The target is bacterial cytochrome C554.

Target sequence: MLKKVLITAIFFAGFSLSTFAQDFGYIGVDKCSMCHKSEKQGEQLKIWKASKHANAFKTLQSDKAKEIASKMGIADASKAKECLVCHASGYNVDAKLLDAKFSVEDGVQCETCHGPGSEYKSMKVMKSREESVKNGLKVWNNEEEIKKMCVTCHNEKSPTYKGFDFAKNYNEIKHNIPKN

Starting minibinder sequence: QEPLDEEFLDRMLDYLKALLRENGVDWVDFPYDGPLEGETAQEFRERVSREARAFIEAKKAAA

Computed backbone of the complex, before any changes:
Amino acid sequence: MLKKVLITAIFFAGFSLSTFAQDFGYIGVDKCSMCHKSEKQGEQLKIWKASKHANAFKTLQSDKAKEIASKMGIADASKAKECLVCHASGYNVDAKLLDAKFSVEDGVQCETCHGPGSEYKSMKVMKSREESVKNGLKVWNNEEEIKKMCVTCHNEKSPTYKGFDFAKNYNEIKHNIPKN
Amino acid sequence: QEPLDEEFLDRMLDYLKALLRENGVDWVDFPYDGPLEGETAQEFRERVSREARAFIEAKKAAA
Repeated sequence: MLKKVLITAIFFAGFSLSTFAQDFGYIGVDKCSMCHKSEKQGEQLKIWKASKHANAFKTLQSDKAKEIASKMGIADASKAKECLVCHASGYNVDAKLLDAKFSVEDGVQCETCHGPGSEYKSMKVMKSREESVKNGLKVWNNEEEIKKMCVTCHNEKSPTYKGFDFAKNYNEIKHNIPKN
Repeated sequence: QEPLDEEFLDRMLDYLKALLRENGVDWVDFPYDGPLEGETAQEFRERVSREARAFIEAKKAAA
């Protein structure tokens, strides 16, 4: 009697922990832009589209990228995990976690930095920073935290790396926080 | 009355992009506000459709 109760309790505790480990899905830059285009909502789409990040995947299809890939022994940079880890998001994610409007070809996009948005995209959640963070939104409290994220890709593992000027580059791509 | 939910917004995104593209306008270039406070789905649809058509006509006049 006592052993059966103990075994049941352990089983329920373990099962409960696993039900809270949920994968978030990628929704794509176009869905984010339904609310993140205008100046009063932050102009995120305009700033992103003007950045080199919006073309990061397409860059892998350039003649220069083909030359670099050939020297690295890579057949196609645009399909190689070694390249896509920094030039895109969602390339190695289960298809059920990719929204129909999500595209790897959009390169380094909103969810590359902020994380997959399936659970923080709703207007109710998005109006609360706390609720958004609980639902997978990545945010930073200072520029040092932001730089730490940037150098995970902007480092000597890049075959064209020539150093990283954080202050200049961040100033070119940063955007305002939306006003409600 | 149609709810202003994510499925509705997905359909609106497809509609607006198709309307703009058919007239040579990139979604990025269209100045647009998302749903406004208190706006119903019908009010939102009517507003953005009107704004998109006006923007298209303005671009044609400038060409």

All structures here are computed, and whether a change strengthens or weakens binding is a prediction that no measurement has confirmed.

Round 1 begins from the starting design, our first template, which has no reliable modelled position on the target. What happens with L9Y and K17M, both in the binder's first helix?

Prediction: The variant is expected to bind about as well as the template, which stays. An added aromatic ring and one less positive charge leave its placement uncertain.

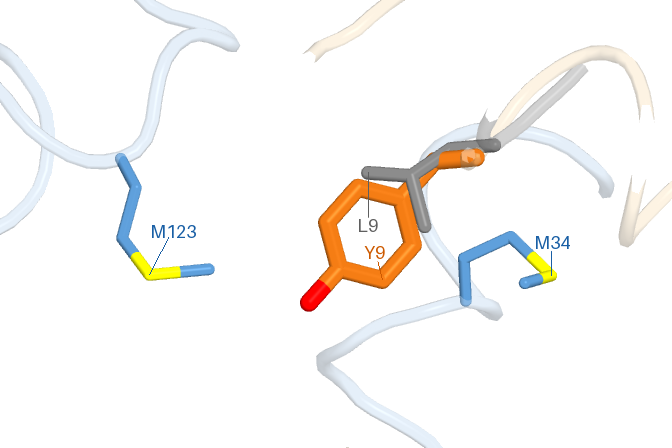
L9Y near target M34 and M123, with the old side chain gray, the new one orange and target residues blue. Throughout, dashed lines are the polar contacts of just the one model drawn; the discussion ignores those that don't recur across predictions.

Round 2 pairs L9F in that helix with D29E in a loop. Neither old residue has contacts we can trust. Does this pair make a difference?

Prediction: Computed binding hardly changes, and the template is kept. There is still no dependable pose to interpret.

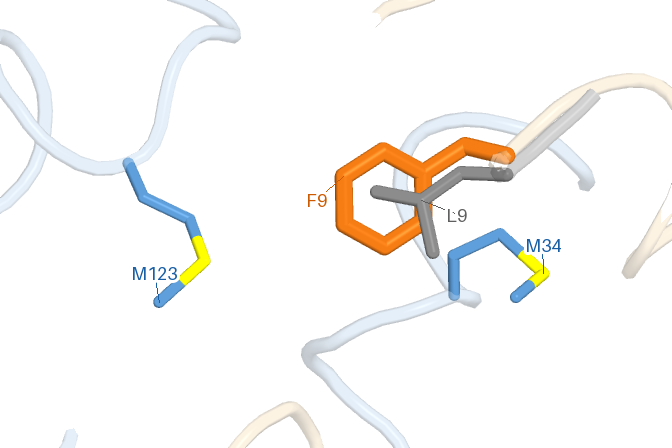
L9F with target M34 and M123.

Round 3 makes one replacement, Y32F, in the binder's loop, where the tyrosine's contacts are likewise unknown. What does removing a hydroxyl do?

Prediction: The design is predicted to bind far more tightly and becomes the template. It now has a credible pose, with F32 against target M34 and K37. A plain ring probably suits the methionine and the lysine's hydrocarbon stem, where a hydroxyl could be costly to bury.

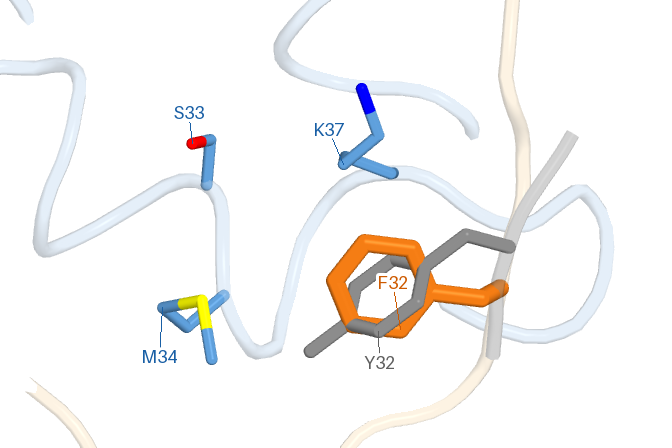
Y32F with target S33, M34 and K37.

In round 4, F44V shrinks a residue of the binder's second helix that rests on target M34. How does valine compare?

Prediction: Modelled binding is much weaker, so F44 stays. The pose becomes uncertain again. Valine may be too short to reach M34, or to support the binder's own core.

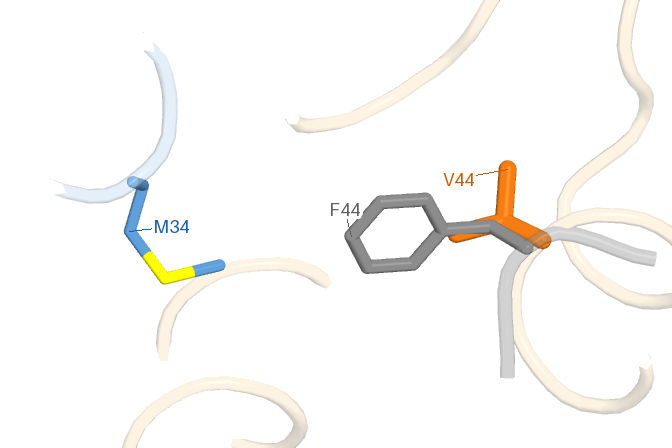
F44V with target M34.

Round 5 combines E6M and V28I. Binder E6, in the first helix, forms a salt bridge with target K121, while V28, in the loop, lies against target L45, K46 and K49. What follows from these replacements?

Prediction: The pair is predicted to bind far more weakly and is dropped. M6 still touches K121 but cannot pair with its charge, and I28 keeps L45 and K49 but loses K46. Either change could be responsible.

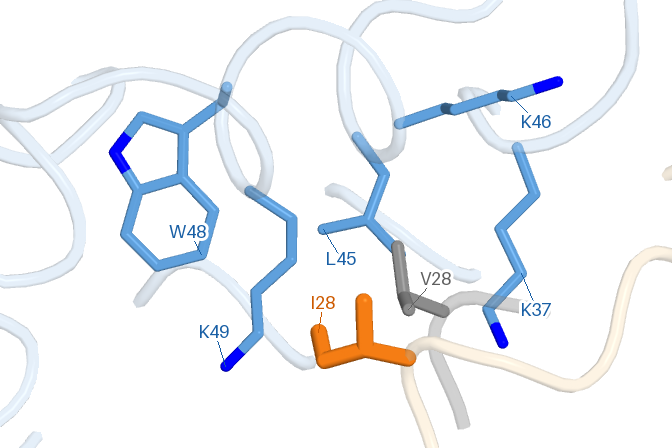
V28I with target K37, L45, K46, W48 and K49.

Round 6 brings L9M and L13K to the first helix. Binder L9 only grazes target M34, whereas L13 sits among target D30, K31, M34 and K101. Which way does binding move?

Prediction: This variant is expected to bind more weakly, leaving the template in place. M9 settles against M34 and binder W27 gains packing with target S33, but K13 keeps only D30 and M34. Repulsion from the two target lysines is a plausible cause, although the replacements are not tested separately here.

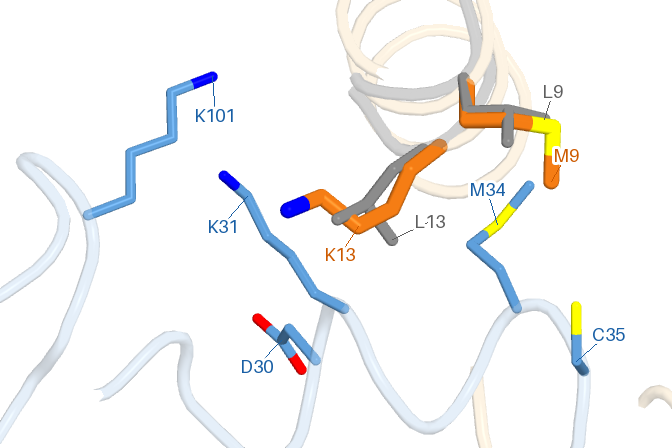
L13K and L9M with target D30, K31, M34, C35 and K101.

Round 7 tries M12Y in the first helix and P31W in the loop. Binder M12 just brushes target M34, and P31 has only slight contact with target K37 and S38. What do larger rings do here?

Prediction: They are predicted to weaken binding greatly, and neither is kept. No reliable pose remains, so contacts cannot tell us why. Crowding and a change in loop shape are both possible.

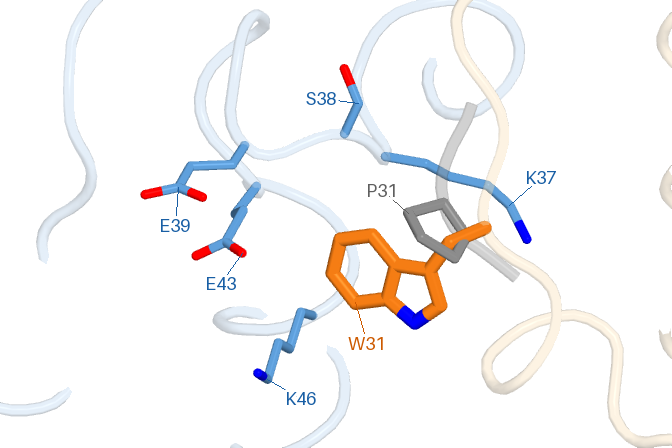
P31W with target K37, S38, E39, E43 and K46.

Round 8 is W27E. This binder loop tryptophan hydrogen-bonds to target S33, lies against M34 and K37, and makes a backbone hydrogen bond to K37. How does a charged residue fare in its place?

Prediction: Far weaker binding is computed, and W27 remains. E27 forms a salt bridge with K37 and touches target L45, but comes close to the like charge of target D30. Binder G34 gains a backbone bond to target Q41, while binder F30 loses its own to K37. A new charge pair apparently cannot replace the ring's combination of packing and hydrogen bonding.

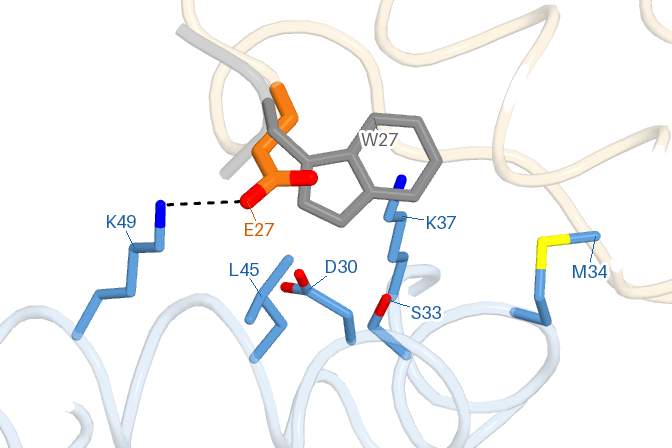
W27E with target D30, S33, M34, K37, L45 and K49.

Round 9 makes L13Q alone, at the leucine surrounded by target D30, K31, M34 and K101. What about a side chain that is polar but uncharged?

Prediction: The variant is predicted to bind more weakly, so leucine is retained. Q13 hydrogen-bonds to target S33, K101 and the backbone of D30, yet packs only against M34, and binder K17 loses its packing on D30. As with lysine, the likely cost is lost nonpolar contact.

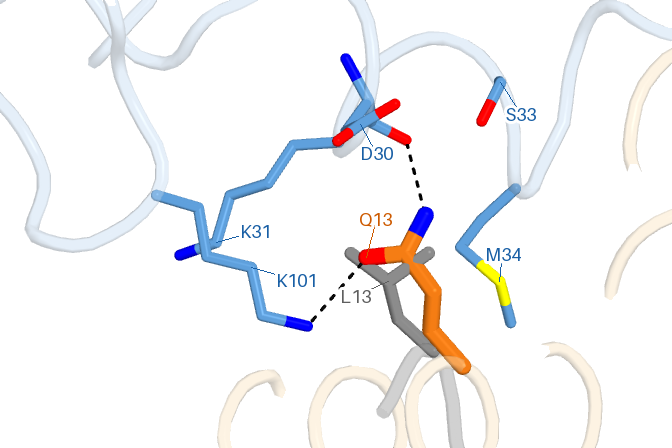
L13Q with target D30, K31, S33, M34 and K101.

Round 10 joins L9M with the loop replacement G34P. Binder L9 makes marginal contact with target M34, as binder G34 does with target M34 and C35. What is the result?

Prediction: This design is predicted to bind more tightly, and both replacements enter the template. M9 rests on M34, and P34 meets target C35 and Q41, although binder E37 loses a salt bridge to target K127. Methionine's reach and proline's rigidity may each help, but their shares cannot be separated.

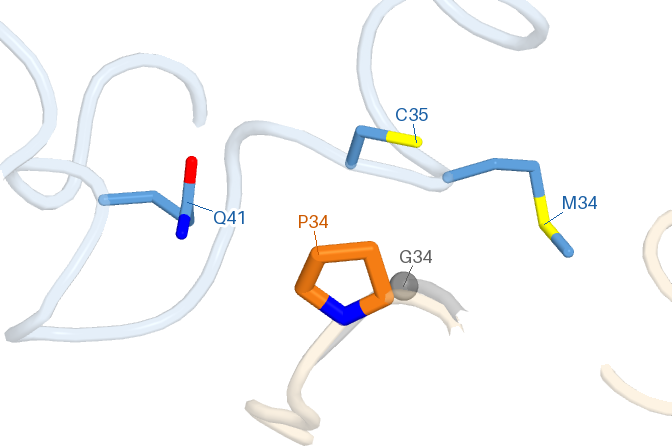
G34P with target M34, C35 and Q41.

Round 11 tests P31V, at the loop proline that skims target K37 and S38. Does valine change anything?

Prediction: Binding is expected to be about the same, and the template keeps P31. V31 packs against S38, and the salt bridge from binder E37 to target K127 returns. These added contacts bring no clear benefit, suggesting a peripheral position that tolerates a small side chain.

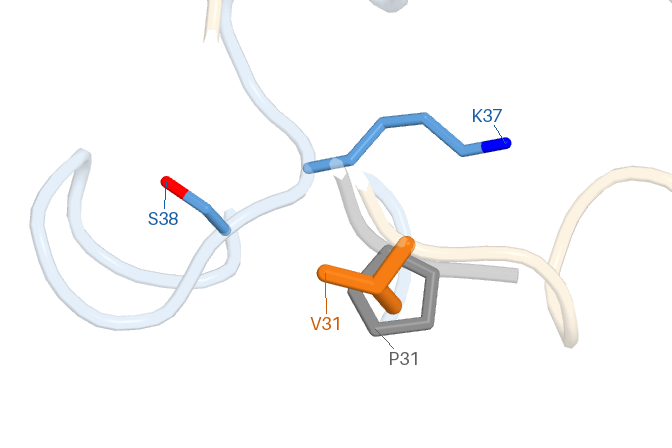
P31V with target K37 and S38.

Round 12 combines P31V, at that same lightly touching proline, with K17E. Binder K17, in the first helix, lies against target D30 and forms a salt bridge with it. What happens when its charge is reversed?

Prediction: The variant is predicted to bind much more weakly and is set aside. Its placement is no longer dependable. Since P31V alone was neutral, K17E is the likely cause, presumably because it turns attraction to D30 into repulsion.

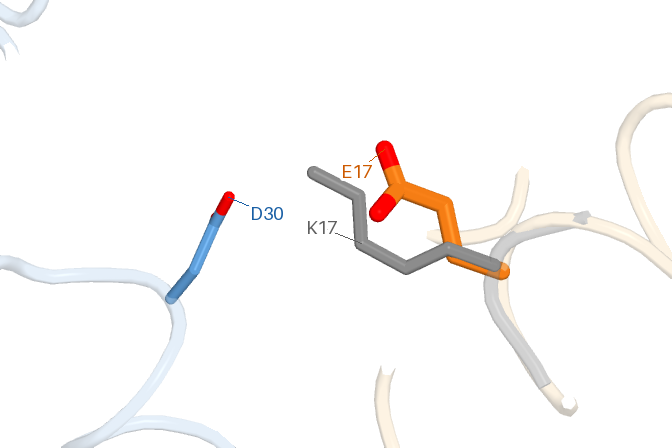
K17E with target D30, the variant laid onto the earlier design's pose.

Round 13 makes two loop replacements, F30H and P35I. Binder F30 hydrogen-bonds to target K37 through its backbone, and P35 leans on target M123. How does the pair do?

Prediction: Computed binding is far weaker, and both are discarded. H30 preserves the backbone bond, but I35 scarcely reaches M123, and binder M9 loses its packing on target M34. The loop may have shifted, though we cannot assign that to either replacement.

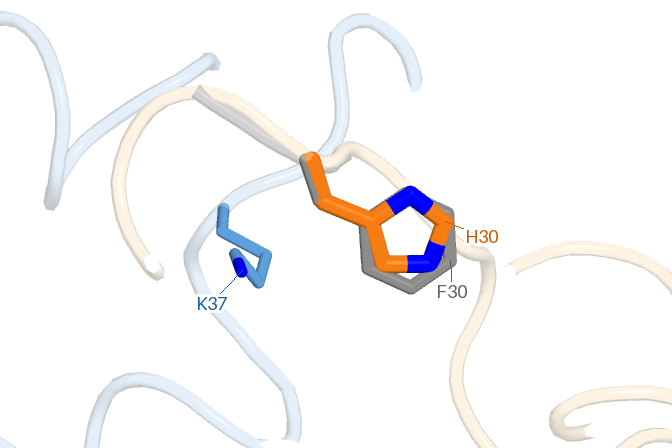
F30H with target K37.

Round 14 is P34F, at the binder proline that contacts target C35 and Q41. What does a bigger hydrophobic group do in this spot?

Prediction: It is predicted to make the design bind far more weakly, so P34 stays. F34 keeps both contacts and adds target M123, and binder V28 gains a backbone bond to target K37. However, binder P35 loses M123, and binder D10 approaches the like charge of target D99. The bulky ring probably rearranges a loop that fits better with a compact residue.

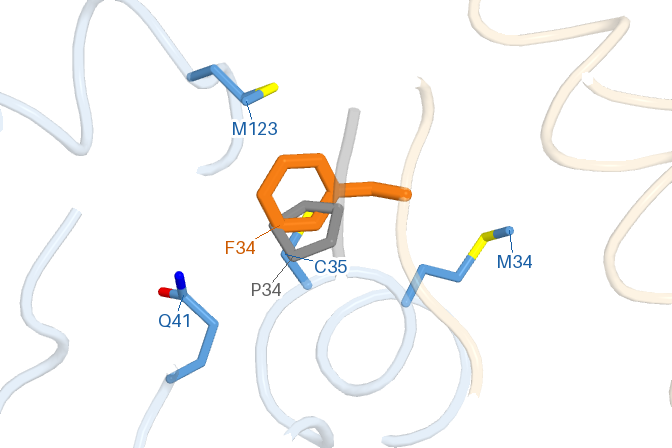
P34F with target M34, C35, Q41 and M123.

Round 15 pairs E6W with F30L. Binder E6 packs against target K121 and forms a salt bridge with it, while F30 makes its backbone bond to target K37. Where does this leave binding?

Prediction: Tighter binding is predicted, and this design becomes the template. W6 spreads across target K31, M34 and K121 and hydrogen-bonds to the K121 backbone. L30 keeps the bond to K37. The broad ring may repay the lost salt bridge in a way methionine did not, but both comparisons include a second replacement.

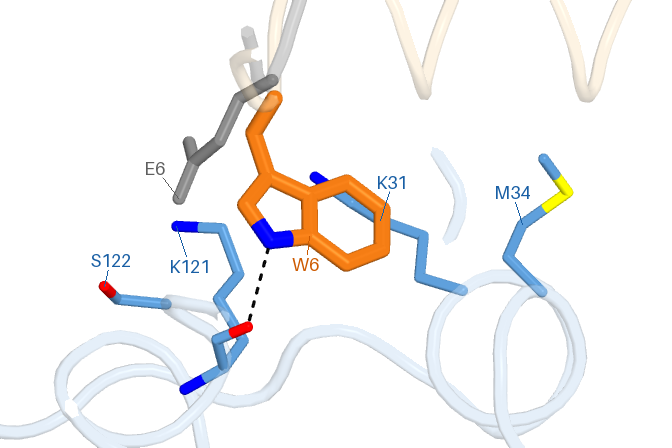
E6W with target K31, M34, K121 and S122.

Round 16 makes L13E. The leucine still touches target D30, K31, M34 and K101. What does an acid do among these mixed charges?

Prediction: The variant is expected to bind far more weakly, and L13 is kept. E13 forms a salt bridge with K101 but sits near negative D30 and loses K31. Binder D10 gains a backbone bond to K101, while binder L4 and K17 lose packing on target M123 and D30, respectively. This site seems to prefer a nonpolar residue, with repulsion an added penalty for glutamate.

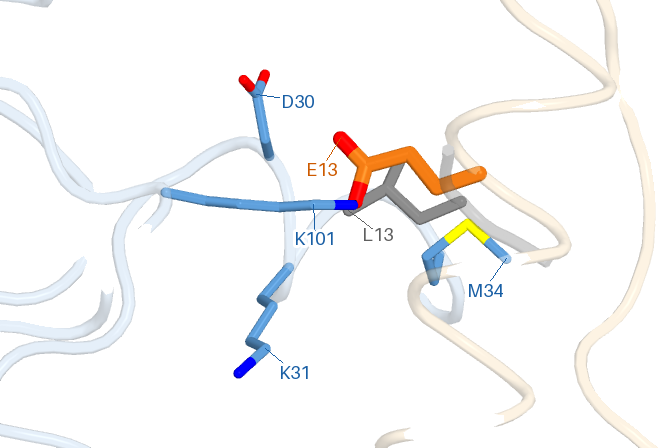
L13E with target D30, K31, M34 and K101.

Round 17 tries L4W and D14Y. Binder L4, in the loop before the first helix, contacts target M123, and D14, within that helix, forms a salt bridge with target K101. How do two aromatics compare?

Prediction: Together they are predicted to bind much more weakly, so the template stands. W4 still meets M123, Y14 lies against K101, and binder M12 gains packing on target M34. The salt bridge is gone, though, as is binder L13's contact with K101. Those losses may matter, but W4 could also contribute.

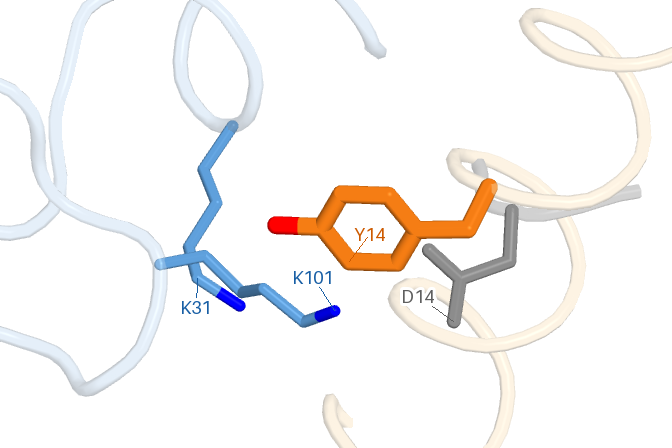
D14Y with target K31 and K101.

Round 18 combines W6E and L13E. Binder W6 covers target K31, M34 and K121 and bonds to the K121 backbone, while L13 contacts target D30, K31, M34 and K101. What happens with glutamate at both positions?

Prediction: Modelled binding is far weaker, and neither replacement is adopted. E6 and E13 form salt bridges with K121 and K101, respectively, but both pack against fewer residues, and E13 again lies near D30. L13E alone was already very unfavorable, so the cost of W6E remains unknown.

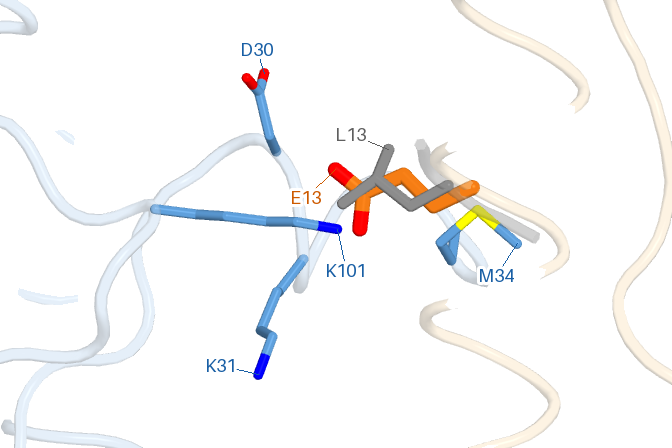
L13E with target D30, K31, M34 and K101.

The best design overall comes from round 15 and carries E6W, L9M, F30L, Y32F and G34P. It has a confidently modelled interface and is predicted to bind far more tightly than the starting design.

Final sequence: QEPLDWEFMDRMLDYLKALLRENGVDWVDLPFDPPLEGETAQEFRERVSREARAFIEAKKAAA

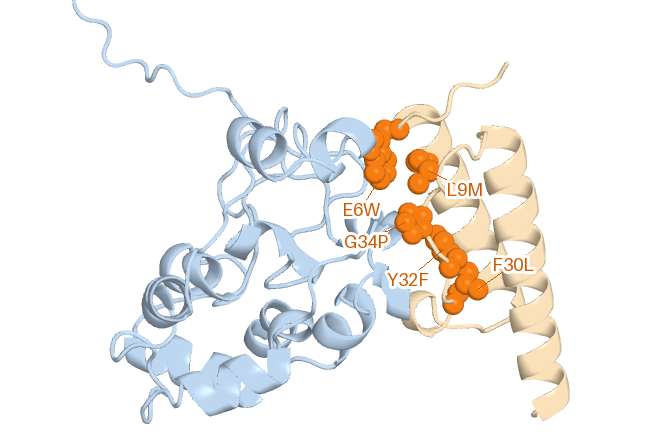
The final complex, with the target pale blue, the binder pale orange and side chains that differ from the start as orange spheres.

What, then, does this target want? The predictions favor nonpolar cover around target M34, supplied by binder W6, M9, L13, W27 and F32, with the large F44 retained. Several of these also lie along target lysines. Phenylalanine over tyrosine at position 32 is the clearest single gain, while the benefits of W6, M9, L30 and P34 appear only in pairs.

Around that patch, the models favor complementary charges: binder K17 opposite target D30, and binder D10 and D14 opposite target K31 and K101. In the loop, they keep W27's hydrogen bond to target S33, the backbone bonds from positions 27 and 30 to target K37, and compact residues at 28, 34 and 35.

The predictions argue against polar or charged residues at binder position 13, acids at 17 or 27, a bulky ring at 34 and a small side chain at 44. At positions 13 and 27, new salt bridges or hydrogen bonds do not make up for the packing they displace.